Student: The target is a CZB domain-containing protein from Acidithiobacillus, possibly just one domain of it: MRTSTEGFSSLFQQILTQLDRLRFDIDASIDAFAQGEIPPEILLTIAKADDVRWVSQVLEAVAGNDLRFQSDEWADHCACRLGKWMDGPGQEKFGKLPEFVALAEVHPEVHQTGKAVIAAFHSGDSSAVSAGVERLRQLSVLVQEKLDALRGSILSTERVEDSDPVLLTKA

The starting binder is a nanobody, numbered sequentially rather than by an antibody scheme: QVQLQESGGGLVQPGGSLRLSCAASGTTSDLFFLGWYRQAPGKERELVASIFVTDFTIYAESVEGRFTISRDNVKNTLYLQMNSLKPEDTAMYYCRDITSGSWGQGTQVTVSS

Backbone model:
């Protein structure tokens, strides 16, 4: 019979493994739906959650809170998902919107700053880690604001230009 | 790889000013997180100021209000304006591309009467 501490630790690790598997399955489903023309406003909502999670993972890694899940694949997919959309379909359809341009100026810095924070952490440069973490938190807020602004701009544009008879009970 | 070269160090009296420059060459398209470090005799190297590609800046408490970091993205040059210099600012000053880990060779700043 395990002690309550050992049983709790084992149960906690099982829960973390299940959560990591679920995150992987959700990502695979989202990627499949993206090939089926996910509406951009939904994709941007998902991208906002991806940004929050990726930033949290960097912060946890440098704080020494290694959760030991398959986050490497998830984190890479999150970063690639928004970036791929911005370099492809998003640029093609929305690239002239001021909100798209503003997002494109900030989004690469999130990834660049996170990488620099991790590099500074591995070199033992705690002051660079602190500086990078401060910037990363600010960038996360900026990216979320830019994603919200772009989503709003897209919704306004699509309401005027693209009526969906199924969704709008068109006149 | 990026190469970094500092200049502008020298001897200055307390209360004086100096402006350090750090010219970047080579692979400069990815200068996203830059900093000035200093190492005083017998002490560990410390980050005194840092700047991000969007010009957000962070300073060590010991230099805040006296030092100003800036960058010129056209010239790929990082600057440190040092005002109200004190003897305790005496150190070898290094610029660094924190993302790549690349260091410059350093420039000496000496503050004495």
């Amino acid at each position: 019979m395990r002690t309550s501490t050992e049983g709790f630790s084992s149960l906690f690790q099982q829960i973390l493994t299940q959560l990591d598997r679920l995150r992987f399955d959700i990502d695979a489903s989202i990627d499949a739906f993206a090939q089926g023309e996910i509406p951009p406003e939904i994709l941007l909502t998902i991208a906002k959650a991806d940004d929050v999670r990726w930033v949290s993972q960097v912060l946890e890694a440098v704080a020494g809170n290694d959760l030991r899940f398959q986050s490497d694949e998830w984190a890479d997919h999150c970063a690639c998902r928004l970036g791929k959309w911005m370099d492809g379909p998003g640029q093609e359809k929305f690239g002239k919107l001021p909100e798209f341009v503003a997002l494109a100026e900030v989004h690469p810095e999130v990834h660049q700053t996170g990488k620099a924070v991790i590099a500074a952490f591995h070199s033992g440069d705690s002051s660079a880690v602190s500086a990078g973490v401060e910037r990363l938190r600010q960038l996360s807020v900026l990216v979320q604001e830019k994603l919200d602004a772009l989503r709003g701009s897209i919704l306004s544009t699509e309401r005027v230009e693209d009526s969906d008879p199924v969704l709008l009970t068109k006149a | 790889q990026v190469q970094l070269q500092e200049s502008g160090g020298g001897l200055v009296q307390p209360g004086g000013s100096l402006r350090l420059s750090c010219a970047a060459s080579g692979t400069t398209s990815d200068l996203f997180f830059l900093g000035w470090y200093r190492q005083a005799p017998g002490k560990e190297r410390e980050l005194v100021a840092s700047i991000f590609v969007t010009d957000f800046t962070i300073y060590a408490e010991s230099v805040e209000g006296r030092f100003t970091i800036s960058r010129d993205n056209v010239k790929n040059t990082l600057y440190l304006q040092m005002n109200s210099l004190k003897p305790e600012d005496t150190a070898m000053y290094y610029c660094r591309d924190i993302t790549s880990g690349s260091w410059g060779q350093g420039t000496q700043v000496t503050v004495s009467s």

Where do they meet?

Tutor: On a mostly helical surface spanning target Glu109 to Gln138, with small residues such as Ala116, Ala128, Ala131 and Gly132 among larger polar ones. The nanobody uses all three CDR loops, plus framework Tyr37 and Leu47. Both Tyr37 and CDR3's Arg96 engage Asp125 in a target loop. Every structure and outcome here is computed, not measured.

Student: What happens with F32Y in CDR1, plus T54S and F56W in CDR2?

Tutor: This mutant outperforms the start in silico and becomes the running best. The replacements keep their partners: Tyr32 lies against target Gln112, Ser54 hydrogen-bonds to target Glu109 and Arg135, and Trp56 rests on target Arg135 and Gln138. Binder Phe52 also gains target Thr113. Tryptophan's broader ring may cover those long side chains better, but no single replacement can be credited.

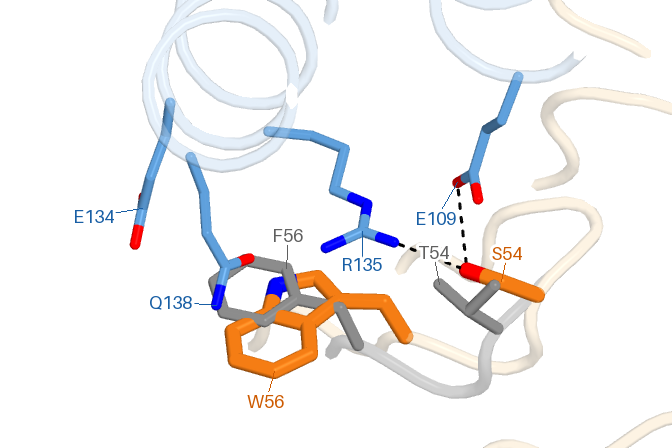
F56W and T54S near target Glu109, Arg135 and Gln138, with old side chains gray, new ones orange and target residues blue. Here and below, any dashes link polar atoms that lie close in one sampled model; the discussion ignores those that don't recur across predictions.

Student: How about F52R, V53P and S54G, all in CDR2?

Tutor: Predicted affinity decreases sharply, and the mutant cannot be placed reliably on the target. Phe52 touched target Thr113, Gly132 and Arg135, Val53 touched Glu109, and Ser54 supplied hydrogen bonds. Arginine might repel target Arg135, while proline and glycine could reshape the loop.

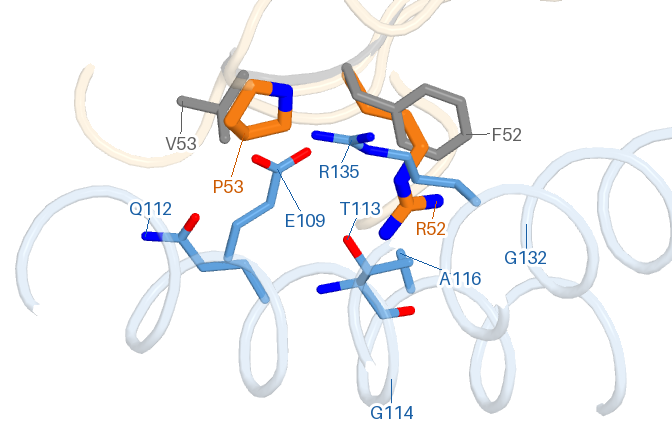
F52R and V53P near target Glu109, Thr113 and Arg135, with the mutant laid onto the earlier pose.

Student: And Y32T, V53N and W56D?

Tutor: It underperforms badly in silico, with no dependable binding geometry. The rings against target Gln112, Arg135 and Gln138 give way to short polar groups, as does the valine against Glu109. Lost nonpolar surface is a plausible cause.

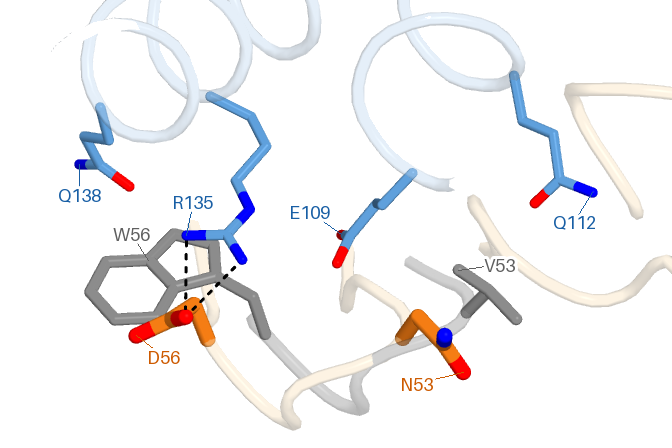
W56D and V53N near target Glu109, Arg135 and Gln138.

Student: What about Y32M, F33L and F52A?

Tutor: The predicted effect is strongly negative, and the pose becomes uncertain. Three rings go at once, including CDR1's Phe33, which covered target Ala116, Ala128, Ala131 and Gly132. Such small residues leave room for a broad side chain, so greasiness without the right shape may not suffice.

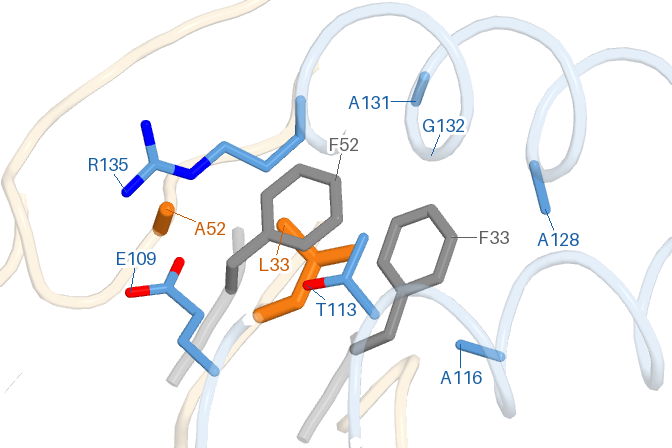
F33L and F52A near target Ala116, Ala128, Gly132 and Arg135.

Student: What does G101N do, in CDR3?

Tutor: It is predicted to strengthen binding and joins the running best. Gly101 had no consistent partner, whereas Asn101 grazes target Ser123, and binder Ile98 gains target Ala120. With so little direct contact, the benefit may come from steadying the loop.

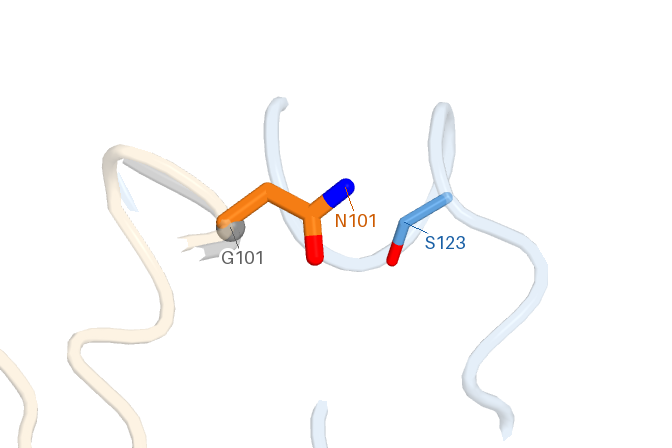
G101N beside target Ser123.

Student: What comes of F33W, I58S and T99V?

Tutor: Predicted affinity increases, so all three carry forward. Trp33 covers the same small target residues with a larger ring, and CDR3's Val99 meets target Ala116 without threonine's hydroxyl. Both seem suited to a nonpolar patch. In CDR2, Ser58 only brushes target Ala131, where isoleucine leaned on Ala131 and Glu134, and Trp56 picks up Glu134. Binder Phe52, Val53 and Ile98 lose target Gly132, Glu109 and Ala120 respectively, so the gain belongs only to the combination.

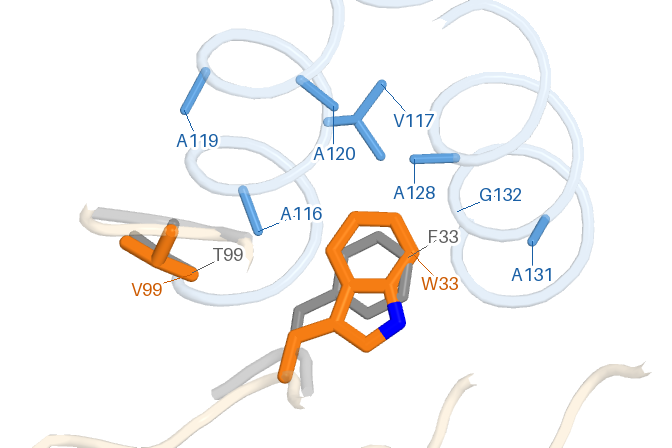
F33W and T99V near target Ala116, Ala128, Ala131 and Gly132.

Student: How does a mutant with Y32N, S50F and W56S fare?

Tutor: Far worse in silico, and no trustworthy complex emerges. Serine cannot reproduce Trp56's coverage of target Glu134, Arg135 and Gln138, which now includes a hydrogen bond to Gln138. The ring against target Gln112 goes too, and phenylalanine may crowd the spot where CDR2's Ser50 skimmed target Ala131.

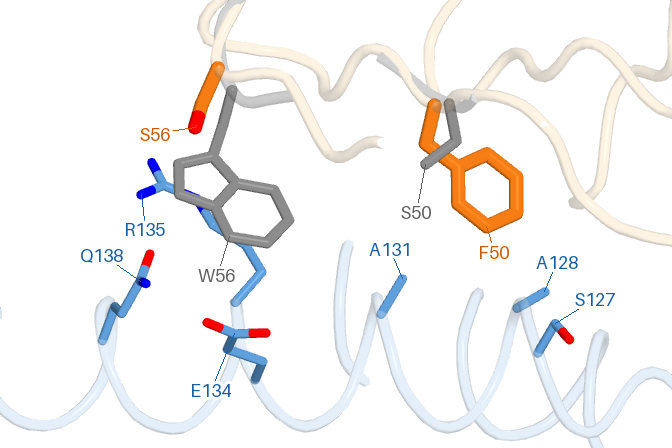
W56S and S50F near target Ala131, Glu134, Arg135 and Gln138.

Student: And S50G, S54N and W56F?

Tutor: These are predicted to weaken binding greatly. Gly50 loses the light touch on target Ala131. Asn54 still hydrogen-bonds to target Glu109, but not Arg135. Phe56 keeps only target Arg135 and lacks the ring NH that could bond to Gln138. The interface thins in three places, so Phe56, which the start also had, cannot be singled out.

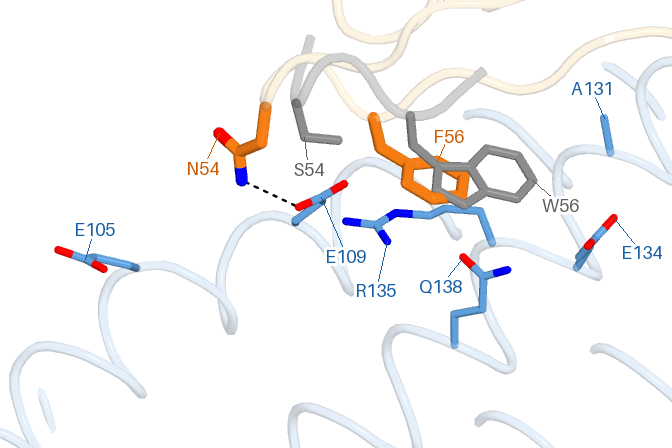
W56F and S54N near target Glu109, Glu134, Arg135 and Gln138.

Student: What about Y32H, F52Y and S58T?

Tutor: Predicted affinity falls steeply, leaving no credible pose. These look like mild replacements, but they alter the binder's contacts with target Gln112, with Thr113 and Arg135, and with Ala131. This mutant cannot tell us which matters.

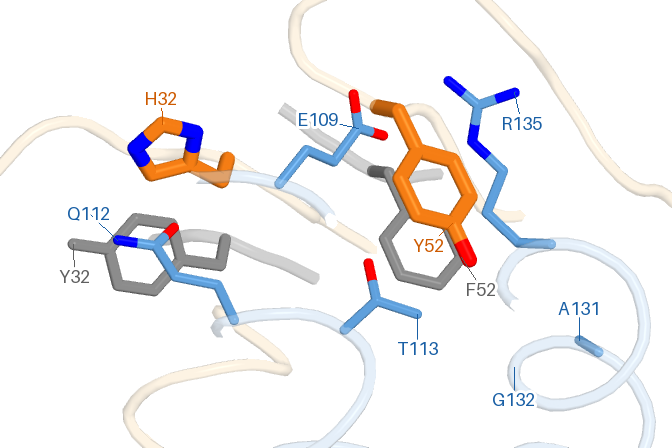
F52Y and Y32H near target Gln112, Thr113 and Arg135.

Student: And F52Y alone?

Tutor: It underperforms by a wide margin in silico, again without a reliable placement. Phe52 sits against target Thr113 and Arg135, and tyrosine adds only a hydroxyl. I infer that the tip lacks room or a polar partner there. This replacement could suffice to explain the previous mutant.

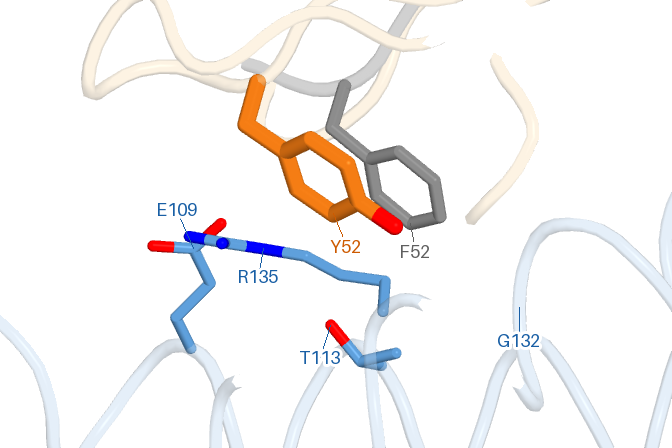
F52Y near target Thr113, Gly132 and Arg135.

Student: What does T28I do, in CDR1?

Tutor: The predicted effect is neutral, so Thr28 stays. Neither side chain holds a contact with the target. Elsewhere, binder Tyr32, Trp33 and Val53 gain target Pro108, Val117 and Glu109 respectively. Binder Phe52 and Val99 lose target Thr113 and Ala116, and Arg96 loses a hydrogen bond to target Ser123. Those shifts may simply cancel.

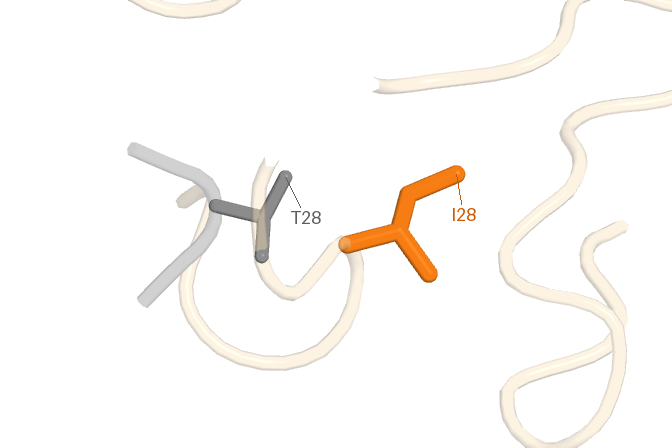
T28I, with the old binder laid onto the new pose and no target residue close enough to draw.

Student: And F52I?

Tutor: Predicted affinity is essentially unchanged, and the running best keeps Phe52. Ile52 retains target Arg135 but not Thr113. Binder Trp56 gains target Ala131, while Ser54 loses its bond to Arg135. Since isoleucine is tolerated and tyrosine is not, position 52 seems to need a fitting hydrophobic group, not necessarily a ring.

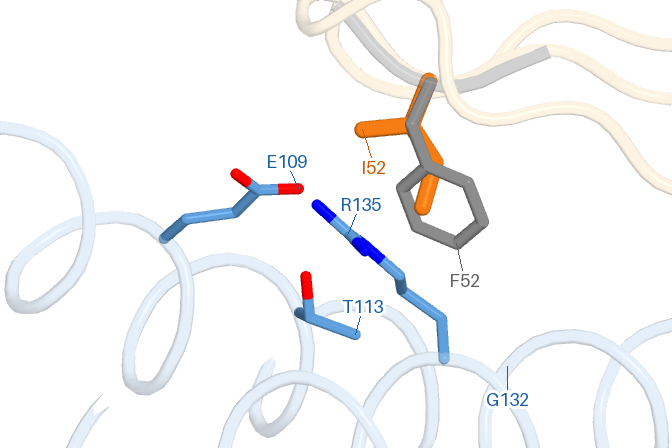
F52I near target Thr113, Gly132 and Arg135.

Student: What happens with Y32N, S50G and F52V?

Tutor: The mutant is predicted to weaken binding severely, and its position on the target is unresolved. Valine may be too short to reach target Arg135, but the ring against Gln112 and the slight contact with Ala131 also change, so valine itself remains unjudged.

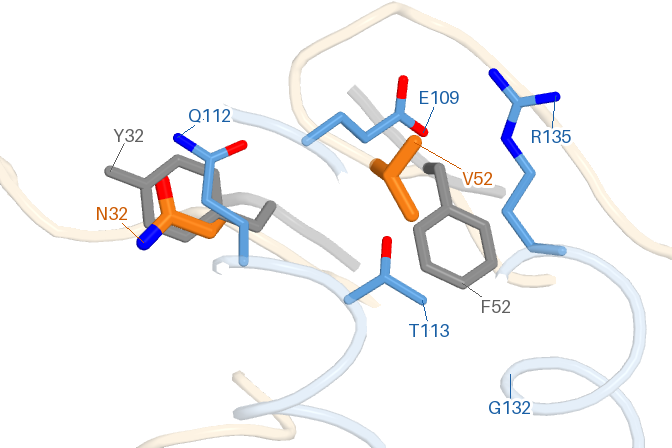
Y32N and F52V near target Gln112, Thr113 and Arg135.

Student: What about D55G, in CDR2?

Tutor: The predicted effect is positive, and Gly55 enters the running best. The contacts do not explain it: neither residue steadily touches the target, and binder Ser54 loses its bond to target Arg135. Glycine might ease the loop's turn, or removing a negative charge might help near acidic target residues.

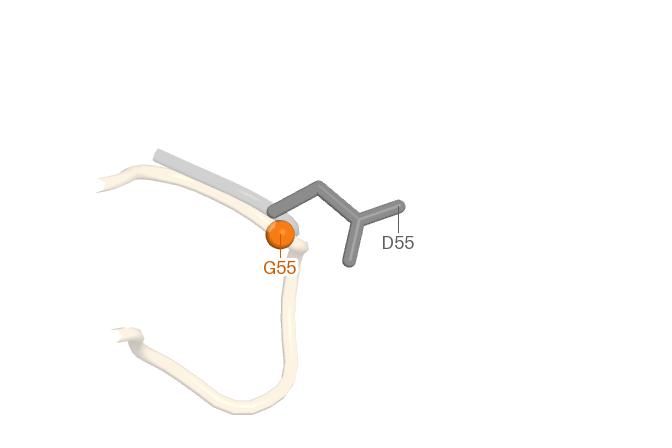
D55G, with no target residue close enough to draw.

Student: And Y32W, W33I and R96K?

Tutor: Predicted affinity drops heavily, with no convincing pose. In the running best, Tyr32 now rests against target Gln112, Thr113 and Ala116, and hydrogen-bonds to the backbone of Glu109 and Thr113 and to the Thr113 side chain. Tryptophan lacks its hydroxyl. Isoleucine offers less surface than Trp33 for the alanine patch. Lysine keeps the charge but may not match Arg96's double hold, a salt bridge to target Asp125 and a hydrogen bond to Ser123. Any of these could contribute.

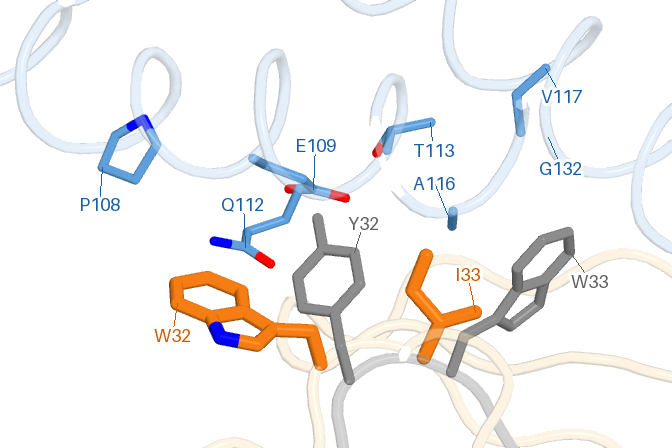
Y32W and W33I near target Glu109, Gln112, Thr113 and Ala116.

Student: How about F52S, W56Y and N101S?

Tutor: This mutant falls far below the running best in silico, and its docking is uncertain. Serine removes the hydrophobic group against target Thr113 and Arg135, tyrosine may not match Trp56's reach across Glu134, Arg135 and Gln138, and the faint Ser123 contact is altered. Position 52 is a reasonable suspect, though it is not isolated.

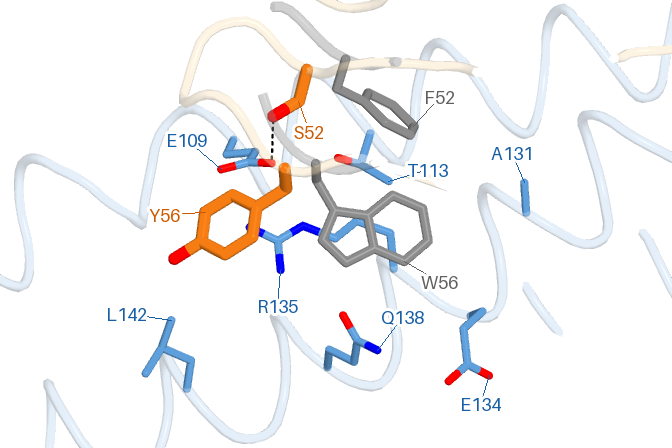
W56Y and F52S near target Thr113, Glu134, Arg135 and Gln138.

Student: Which design comes out best overall?

Tutor: The one carrying F32Y, F33W, T54S, D55G, F56W, I58S, T99V and G101N. It far outperforms the start in silico, with a confidently predicted interface. Its sequence is: QVQLQESGGGLVQPGGSLRLSCAASGTTSDLYWLGWYRQAPGKERELVASIFVSGWTSYAESVEGRFTISRDNVKNTLYLQMNSLKPEDTAMYYCRDIVSNSWGQGTQVTVSS

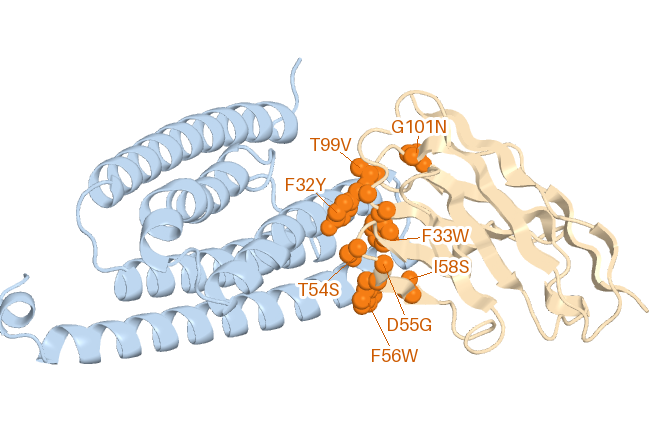
The final complex, target pale blue and binder pale orange, with side chains that differ from the start as orange spheres.

Student: So what does this target want from a binder?

Tutor: The predictions favor broad nonpolar surfaces against its helices, with polar anchors around them. Binder Trp33 covers target Ala116, Ala128, Ala131 and Gly132, helped by Val99 at Ala116 and Leu47 at Ser127 and Ala128. Tyr32 and Trp56 each combine a ring with hydrogen bonding, the first around target Glu109 to Ala116, the second along Glu134, Arg135 and Gln138. Position 52 favors phenylalanine or isoleucine against target Arg135.

For anchors, the best model has a small hydroxyl side chain at 54 bonding to target Glu109, and Tyr37 and Arg96 holding target Asp125. Gly55 and Asn101 each help despite little or no direct contact.

The clearest thing to avoid is tyrosine at 52. Mutants that trade away the rings at 32, 33 or 56 for smaller side chains also fare poorly in the predictions, though always alongside other replacements.